# Redesigning a minibinder against an HPt domain

The target was the HPt domain-containing protein from a Rhodospirillaceae bacterium.

Target sequence: MASEPGPAIDLDHLGIYTQGNRDLELELLTMFLPNAQGYVDAMAEQAEVVHDSEAWWMSAHSLKGVSLGVGAGQLAELAEAAELLRDGAAHRRQEQIAALRSALERVRRFVAELG

Starting minibinder sequence: SDEEFYAELLEIAFEQLAVYMDLKATGNPDALEELNAVNEKYLALLEEYGPSSDKRIQEAIYAIDFLYFTIKDKILEALQ

A model of the two together, with the target as the first chain:
């Protein structure tokens, strides 16, 4: 990718809601991670079956929403791209899962270093 | 206006987080009722202002939805 990725979590965005309370930020991010992981895992299970395109879209849409909510910009962009792949080629969905997993790992490392 | 809508959405998120912090600090047995009351205010705001293409408003709505379900799950866990 030519563009540099933004931070794994936009703390200026999240800070709007937490008003800089770091303990609250860590708690919200700790609740976010298993939800986000669950959506990615669900998409990985559905990538092989054409009949699950609605389930694929719903998981991607949900991941986009929670990612935008906590300020996970890269995850949100990748989830939006995943929504567009609901009827696309299986290898593109597989590539998207790999990208989503990499981005989620960036967030996980960010949260580990914050706490 | 979009500015007024955004400001009111931020207040919703602050109220949701206040419910969560009170639950953690005191074990507030009324936490679910309080969260539901905040959610009713939120839904009324969405009806009053309608859809918006403002990015800050869209992001605030995503945050509020995330907080609602996450805090509700925490409240339900505390009831076990």

Every structure and binding outcome described here came from computation rather than experiment.

(1) The first candidate made the change L17M in the starting design, which served as the initial reference. Binder Leu17, on helix 1, rested against target Tyr17, Leu24 and Leu28. The predicted effect on binding was neutral, so the reference stayed. Methionine still reached the target leucines, but neither it nor binder Phe14 kept contact with target Tyr17. A flexible hydrophobic chain was apparently an adequate substitute.

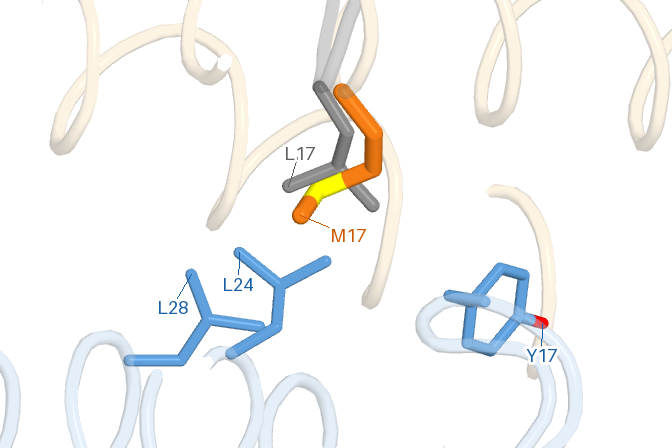
L17M beside target Tyr17, Leu24 and Leu28, with the old side chain in gray, the new one in orange and target residues in blue. Dashes in these pictures mark polar contacts in a single prediction; the text follows the consensus of the predictions, so the two can differ.

(2) Next came L10F and F14L together, both on helix 1. Binder Leu10 touched target Ile16 and Tyr17, while Phe14 touched target Tyr17 and Gln19. In the prediction, this variant seemed to bind far less strongly than the reference, and it was dropped. It could not be placed reliably on the target, and the paired changes left the cause unresolved.

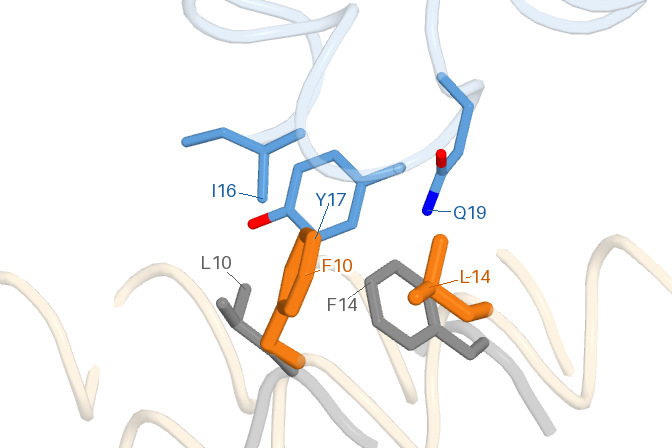
L10F and F14L near target Ile16, Tyr17 and Gln19.

(3) A60S added a hydroxyl on helix 3, where binder Ala60 only grazed target Tyr17. The computed outcome was no real change in binding, and alanine stayed. Serine grazed the same ring, while binder Tyr20 lost its contact with target Leu24. There was probably room for a small polar group here, but little for it to do.

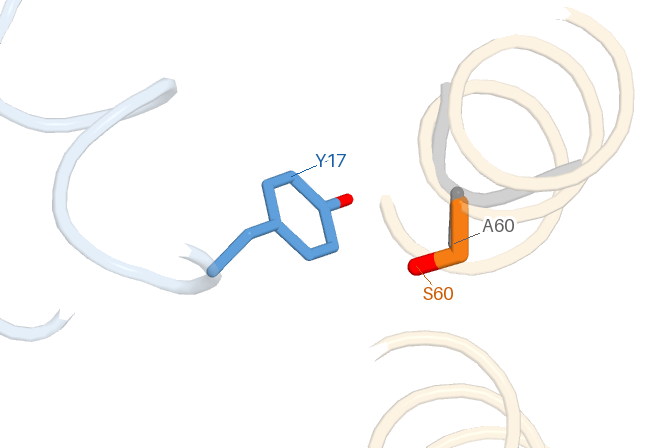
A60S next to target Tyr17.

(4) This candidate carried L10F alone, replacing the binder leucine that lay against target Ile16 and Tyr17. It was predicted to be a much weaker binder than the reference and was discarded. No dependable bound arrangement emerged. L10F was therefore enough to cause a large loss without F14L, perhaps because a rigid ring could not fit the space that leucine occupied.

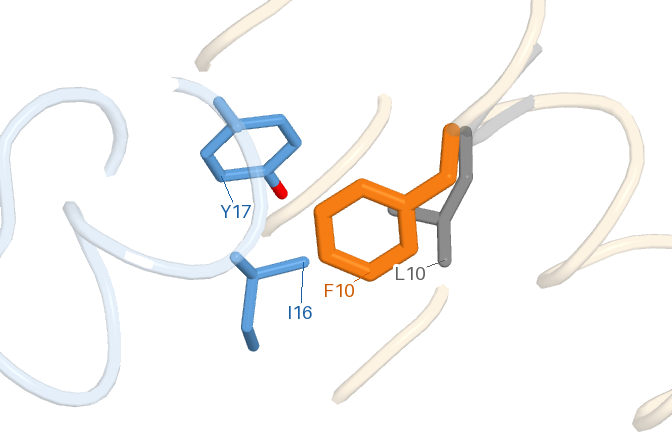
L10F laid onto the earlier pose, with target Ile16 and Tyr17.

(5) Y62N put a short amide in place of binder Tyr62, on helix 3, which lay over target Gly65 and Leu68. The modelled effect on binding was detrimental, so tyrosine stayed. The variant's position on the target was uncertain. Glycine leaves a shallow patch on a helix that a broad ring can cover, and asparagine was probably too small and polar for that job.

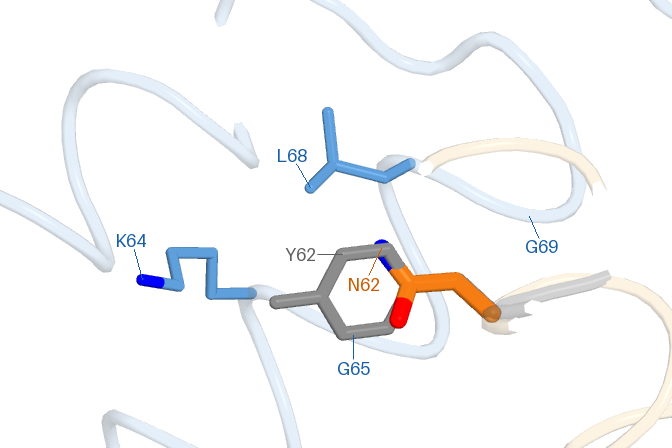
Y62N laid onto the earlier pose, with target Lys64, Gly65, Leu68 and Gly69.

(6) E59A and A60W changed adjacent residues on helix 3. Binder Glu59 brushed target His13, Tyr17, Leu68 and Gly69, and binder Ala60 brushed the same tyrosine. The pair seemed, by prediction, to bind far less strongly than the reference and was not kept. There was no trustworthy complex to inspect. Tryptophan may have crowded a spot that had accepted serine, though removing the glutamate could also have mattered.

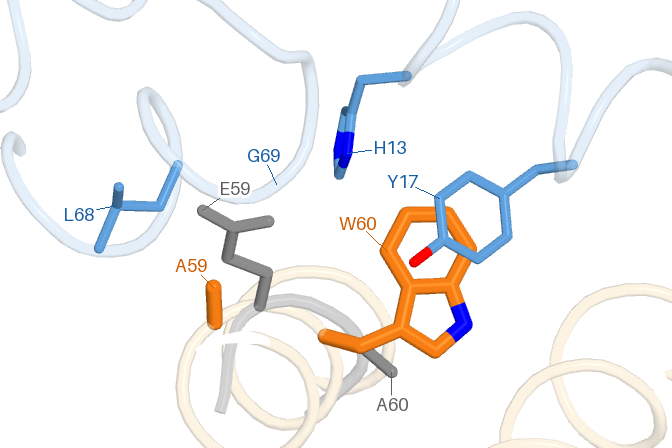
E59A and A60W laid onto the earlier pose, with target His13, Tyr17, Leu68 and Gly69.

(7) L17I and L67G altered helices 1 and 3 at once. Both binder leucines touched target Leu28, and Leu17 also met target Tyr17 and Leu24. The predicted outcome was a large loss of binding, and both leucines stayed. The new contacts could not be established. Glycine removes a side chain and tends to destabilize helices, while isoleucine moves bulk toward the backbone, so either might have disturbed this hydrophobic patch.

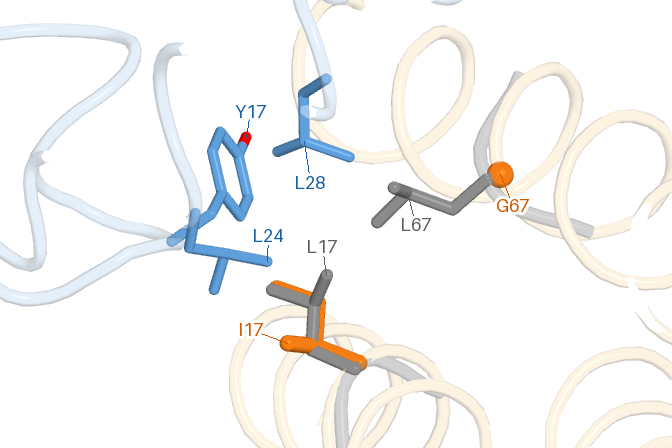
L17I and L67G laid onto the earlier pose, with target Tyr17, Leu24 and Leu28.

(8) M21V shortened binder Met21, on helix 1, which leaned on target Leu24. The variant was essentially no different from the reference in predicted binding and was not adopted. Valine made no consistent contact with the target, suggesting that the methionine's contact had contributed little.

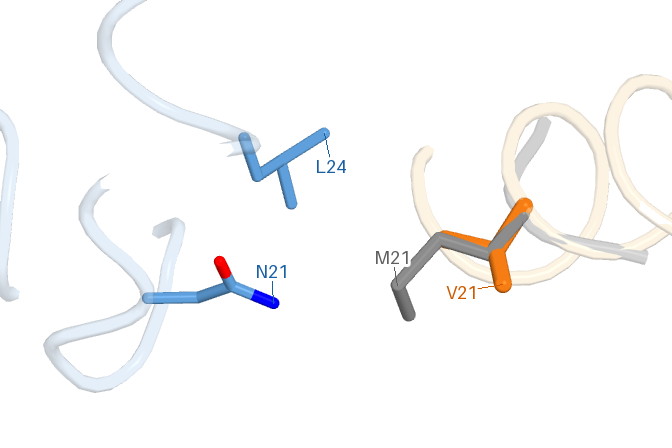
M21V near target Asn21 and Leu24.

(9) Y62L placed an aliphatic side chain where binder Tyr62 covered target Gly65 and Leu68. The computed effect on binding was strongly detrimental, and the reference stood. No convincing placement on the target was found. Hydrophobicity alone was apparently insufficient here, perhaps because branched leucine could not lie flat as the ring did.

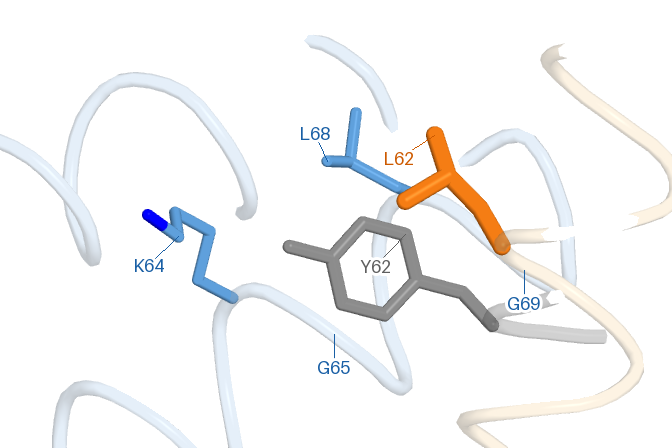
Y62L with target Lys64, Gly65, Leu68 and Gly69.

(10) F14K introduced a positive charge where binder Phe14 met target Tyr17 and Gln19. As modelled, the variant seemed to bind about as strongly as the reference, which was retained. Lysine kept the contact with target Gln19 but not Tyr17, and binder Tyr20 gained packing against target Glu27. Position 14 appeared exposed enough to accept a polar side chain.

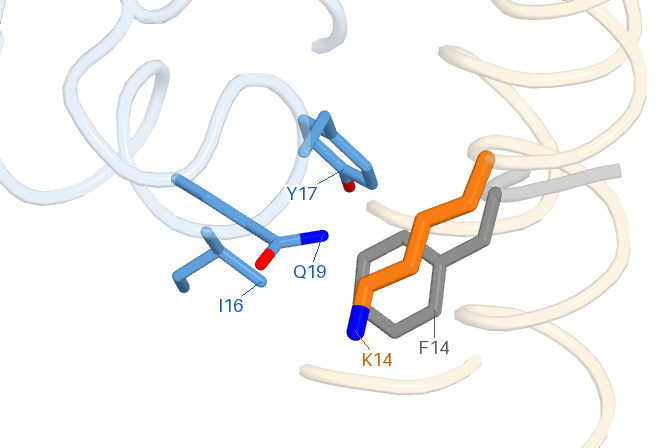
F14K with target Ile16, Tyr17 and Gln19.

(11) Y62S kept a hydroxyl but removed the binder ring that spanned target Gly65 and Leu68. The predicted outcome was a loss of binding, so the change was set aside. Its bound geometry was unresolved. Together with asparagine and leucine, serine pointed to a need for the aromatic surface, although the contacts did not explain why leucine fared worst.

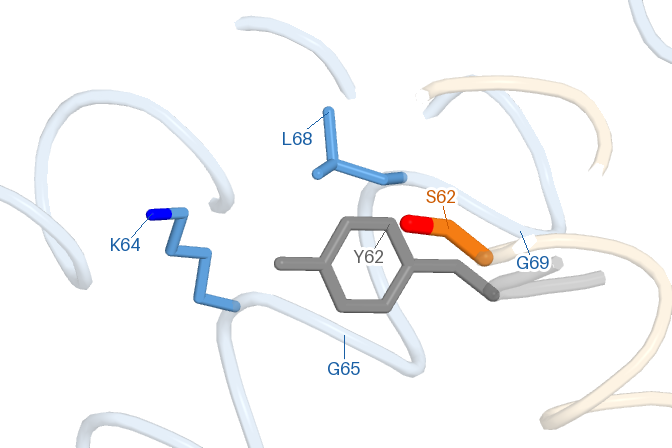
Y62S with target Lys64, Gly65, Leu68 and Gly69.

(12) F66Y added a hydroxyl to binder Phe66, on helix 3, which nestled among target Phe32, Val66 and Val70. The variant was a weaker predicted binder than the reference and was dropped. It had no reliable bound structure. A likely reason was the cost of burying a polar group, and its extra bulk, in a nonpolar pocket.

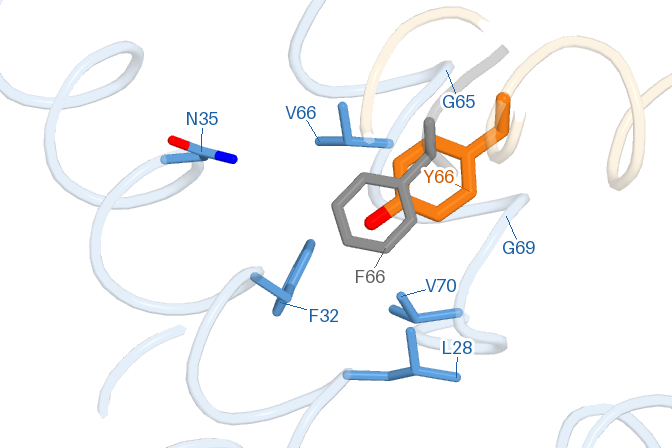
F66Y amid target residues including Leu28, Phe32, Val66 and Val70.

(13) K24Y replaced binder Lys24, on helix 1, which lay along target Glu27 and formed a salt bridge with it. The predicted effect on binding was detrimental, and lysine stayed. The modelled complex was too uncertain to give new contacts. Neutral tyrosine cannot form that charge pair, which plausibly accounted for the loss.

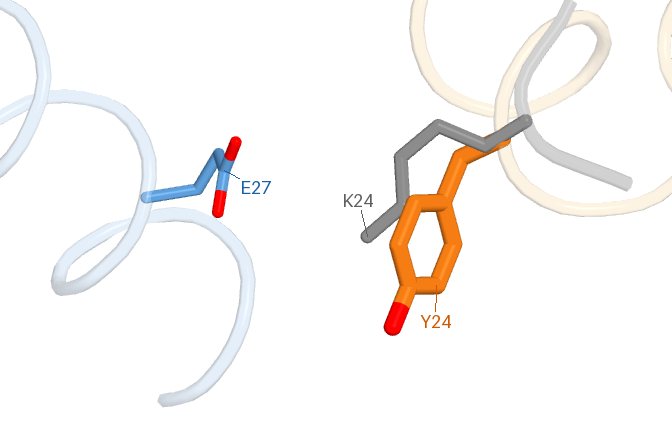
K24Y beside target Glu27.

(14) F14H put a smaller, polar ring where binder Phe14 touched target Tyr17 and Gln19. In the prediction, this variant seemed to bind more strongly than the reference, and it became the new reference. Histidine preserved both contacts and added a hydrogen bond to the backbone of target Ile16. Combining a ring with hydrogen bonding may have given it an advantage that neither phenylalanine nor lysine offered.

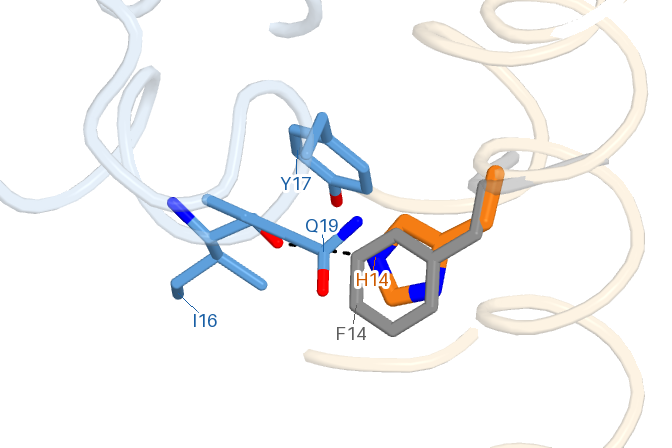
F14H with target Ile16, Tyr17 and Gln19.

(15) On top of F14H, T70V swapped a hydroxyl for a methyl group on helix 3, where binder Thr70 touched target Met31. The computed outcome was a gain in binding, and the change joined the reference. Valine still met target Met31, and binder Phe69 now settled against target Asn35. A fully nonpolar side chain of similar shape probably suited the methionine better.

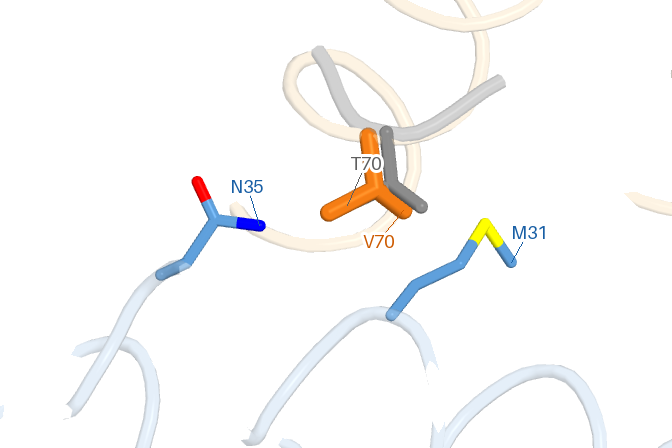
T70V near target Met31 and Asn35.

(16) E59D and A63V came together on helix 3. In the current reference, binder Glu59 rested on target His13, and Ala63 on target Tyr17 and Gly69. The variant was predicted to be a much stronger binder, and both changes were carried forward. Val63 kept alanine's partners, Asp59 only skimmed target His13 and Tyr17, and binder Ala60 closed in on that tyrosine. Meanwhile binder Leu10 left target Ile16, and His14 lost its backbone hydrogen bond and its contact with target Gln19. Valine may have filled the space over the glycine more snugly, but neither change was tested alone.

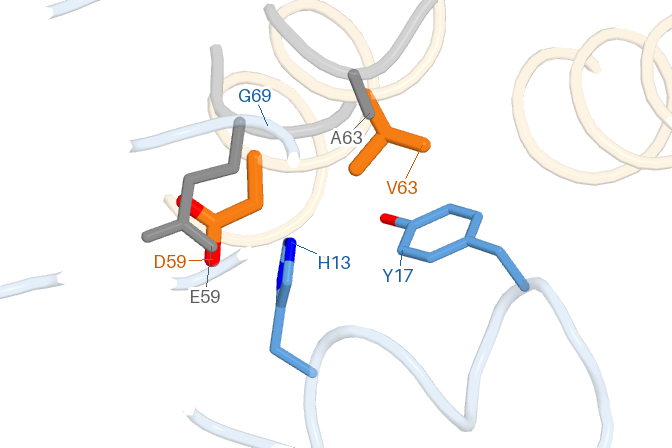
E59D and A63V with target His13, Tyr17 and Gly69.

(17) D59Q was paired with F66M. Binder Asp59 lightly touched target His13 and Tyr17, while Phe66 sat against target Phe32, Val66 and Val70. The predicted effect on binding was detrimental, and the reference stood. Gln59 contacted target His13 and Leu68, hydrogen bonding to the former and to the backbone of the latter. Met66 reached target Leu28, Met31, Phe32 and Val70, but not Val66. On helix 1, His14 regained its links to target Ile16 and Gln19 but left Tyr17, and binder Leu17 traded target Leu24 and Leu28 for Thr18. The added hydrogen bonds apparently did not repay the disturbed hydrophobic packing.

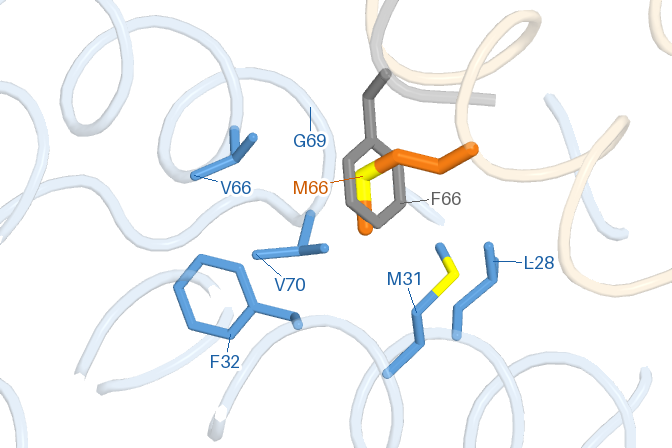
F66M with target Leu28, Met31, Phe32, Val66, Gly69 and Val70.

(18) F66M was then made alone, replacing the binder ring held by target Phe32, Val66 and Val70. As modelled, it seemed to bind less strongly than the reference and was not kept. Methionine touched target Met31, Gly69 and Val70. Binder His14 again recovered its links to target Ile16 and Gln19, binder Leu17 left target Leu24 and Leu28 for Gln19, and binder Tyr20 lost its hydrogen bond to target Glu27. This change sufficed for a loss without D59Q, suggesting that the phenyl ring helped seat both helices.

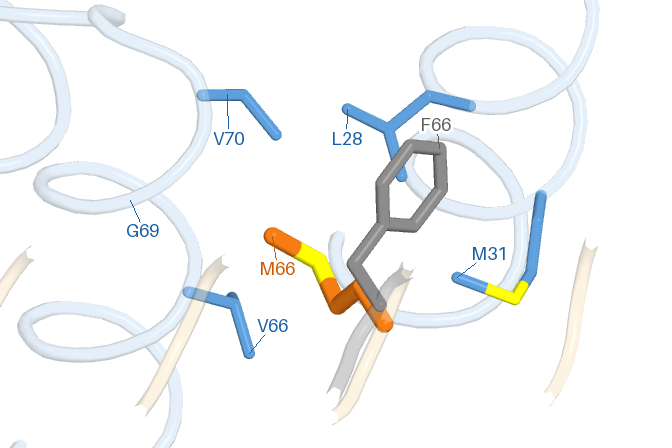
F66M with the old binder laid onto the new pose, showing target Leu28, Met31, Val66, Gly69 and Val70.

The best design overall was candidate 16, carrying F14H, E59D, A63V and T70V. It was predicted to bind far better than the starting design, and its interface was modelled with confidence.

Final sequence: SDEEFYAELLEIAHEQLAVYMDLKATGNPDALEELNAVNEKYLALLEEYGPSSDKRIQDAIYVIDFLYFVIKDKILEALQ

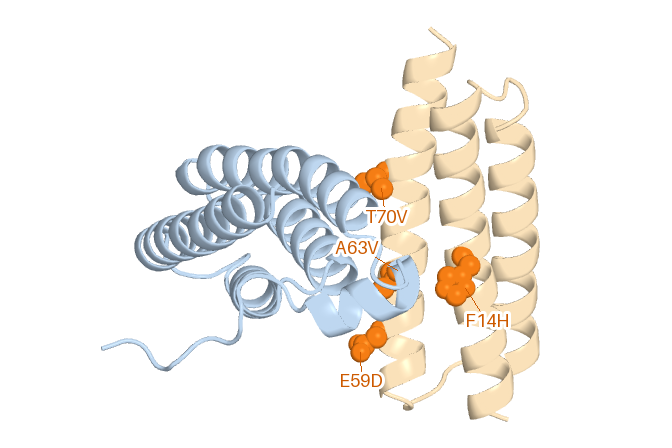
The final complex, with the target in pale blue, the binder in pale orange and the side chains that differ from the start as orange spheres.

For this target, the predictions favored close, mostly hydrophobic packing by binder helices 1 and 3. Target Tyr17 was the hub, surrounded by binder Leu10, Ala13, His14, Leu17, Ala60 and Val63, with a hydrogen bond to the backbone of Ala60. On helix 3, the preferred side chains were a flat tyrosine at 62 over target Gly65 and Leu68, and a phenylalanine at 66 against target Phe32, Val66 and Val70. Binder Leu17 and Leu67 shared target Leu28, binder Val70 and Lys74 shared target Met31, and binder Phe69 met target Asn35. The main polar anchor was target Glu27, which took a hydrogen bond from binder Tyr20 and a salt bridge from Lys24.

Predicted gains came from a polar ring at binder position 14, a nonpolar valine at 70, and Asp59 combined with Val63. Methionine at 17, valine at 21, lysine at 14 and serine at 60 were tolerated without benefit. The predictions argued against phenylalanine at 10, giving up the ring at 62, a hydroxylated ring or flexible chain at 66, and trading the positive charge at 24 for tyrosine. Tryptophan at 60 and glycine at 67 also looked best avoided, although each was only tried alongside another change.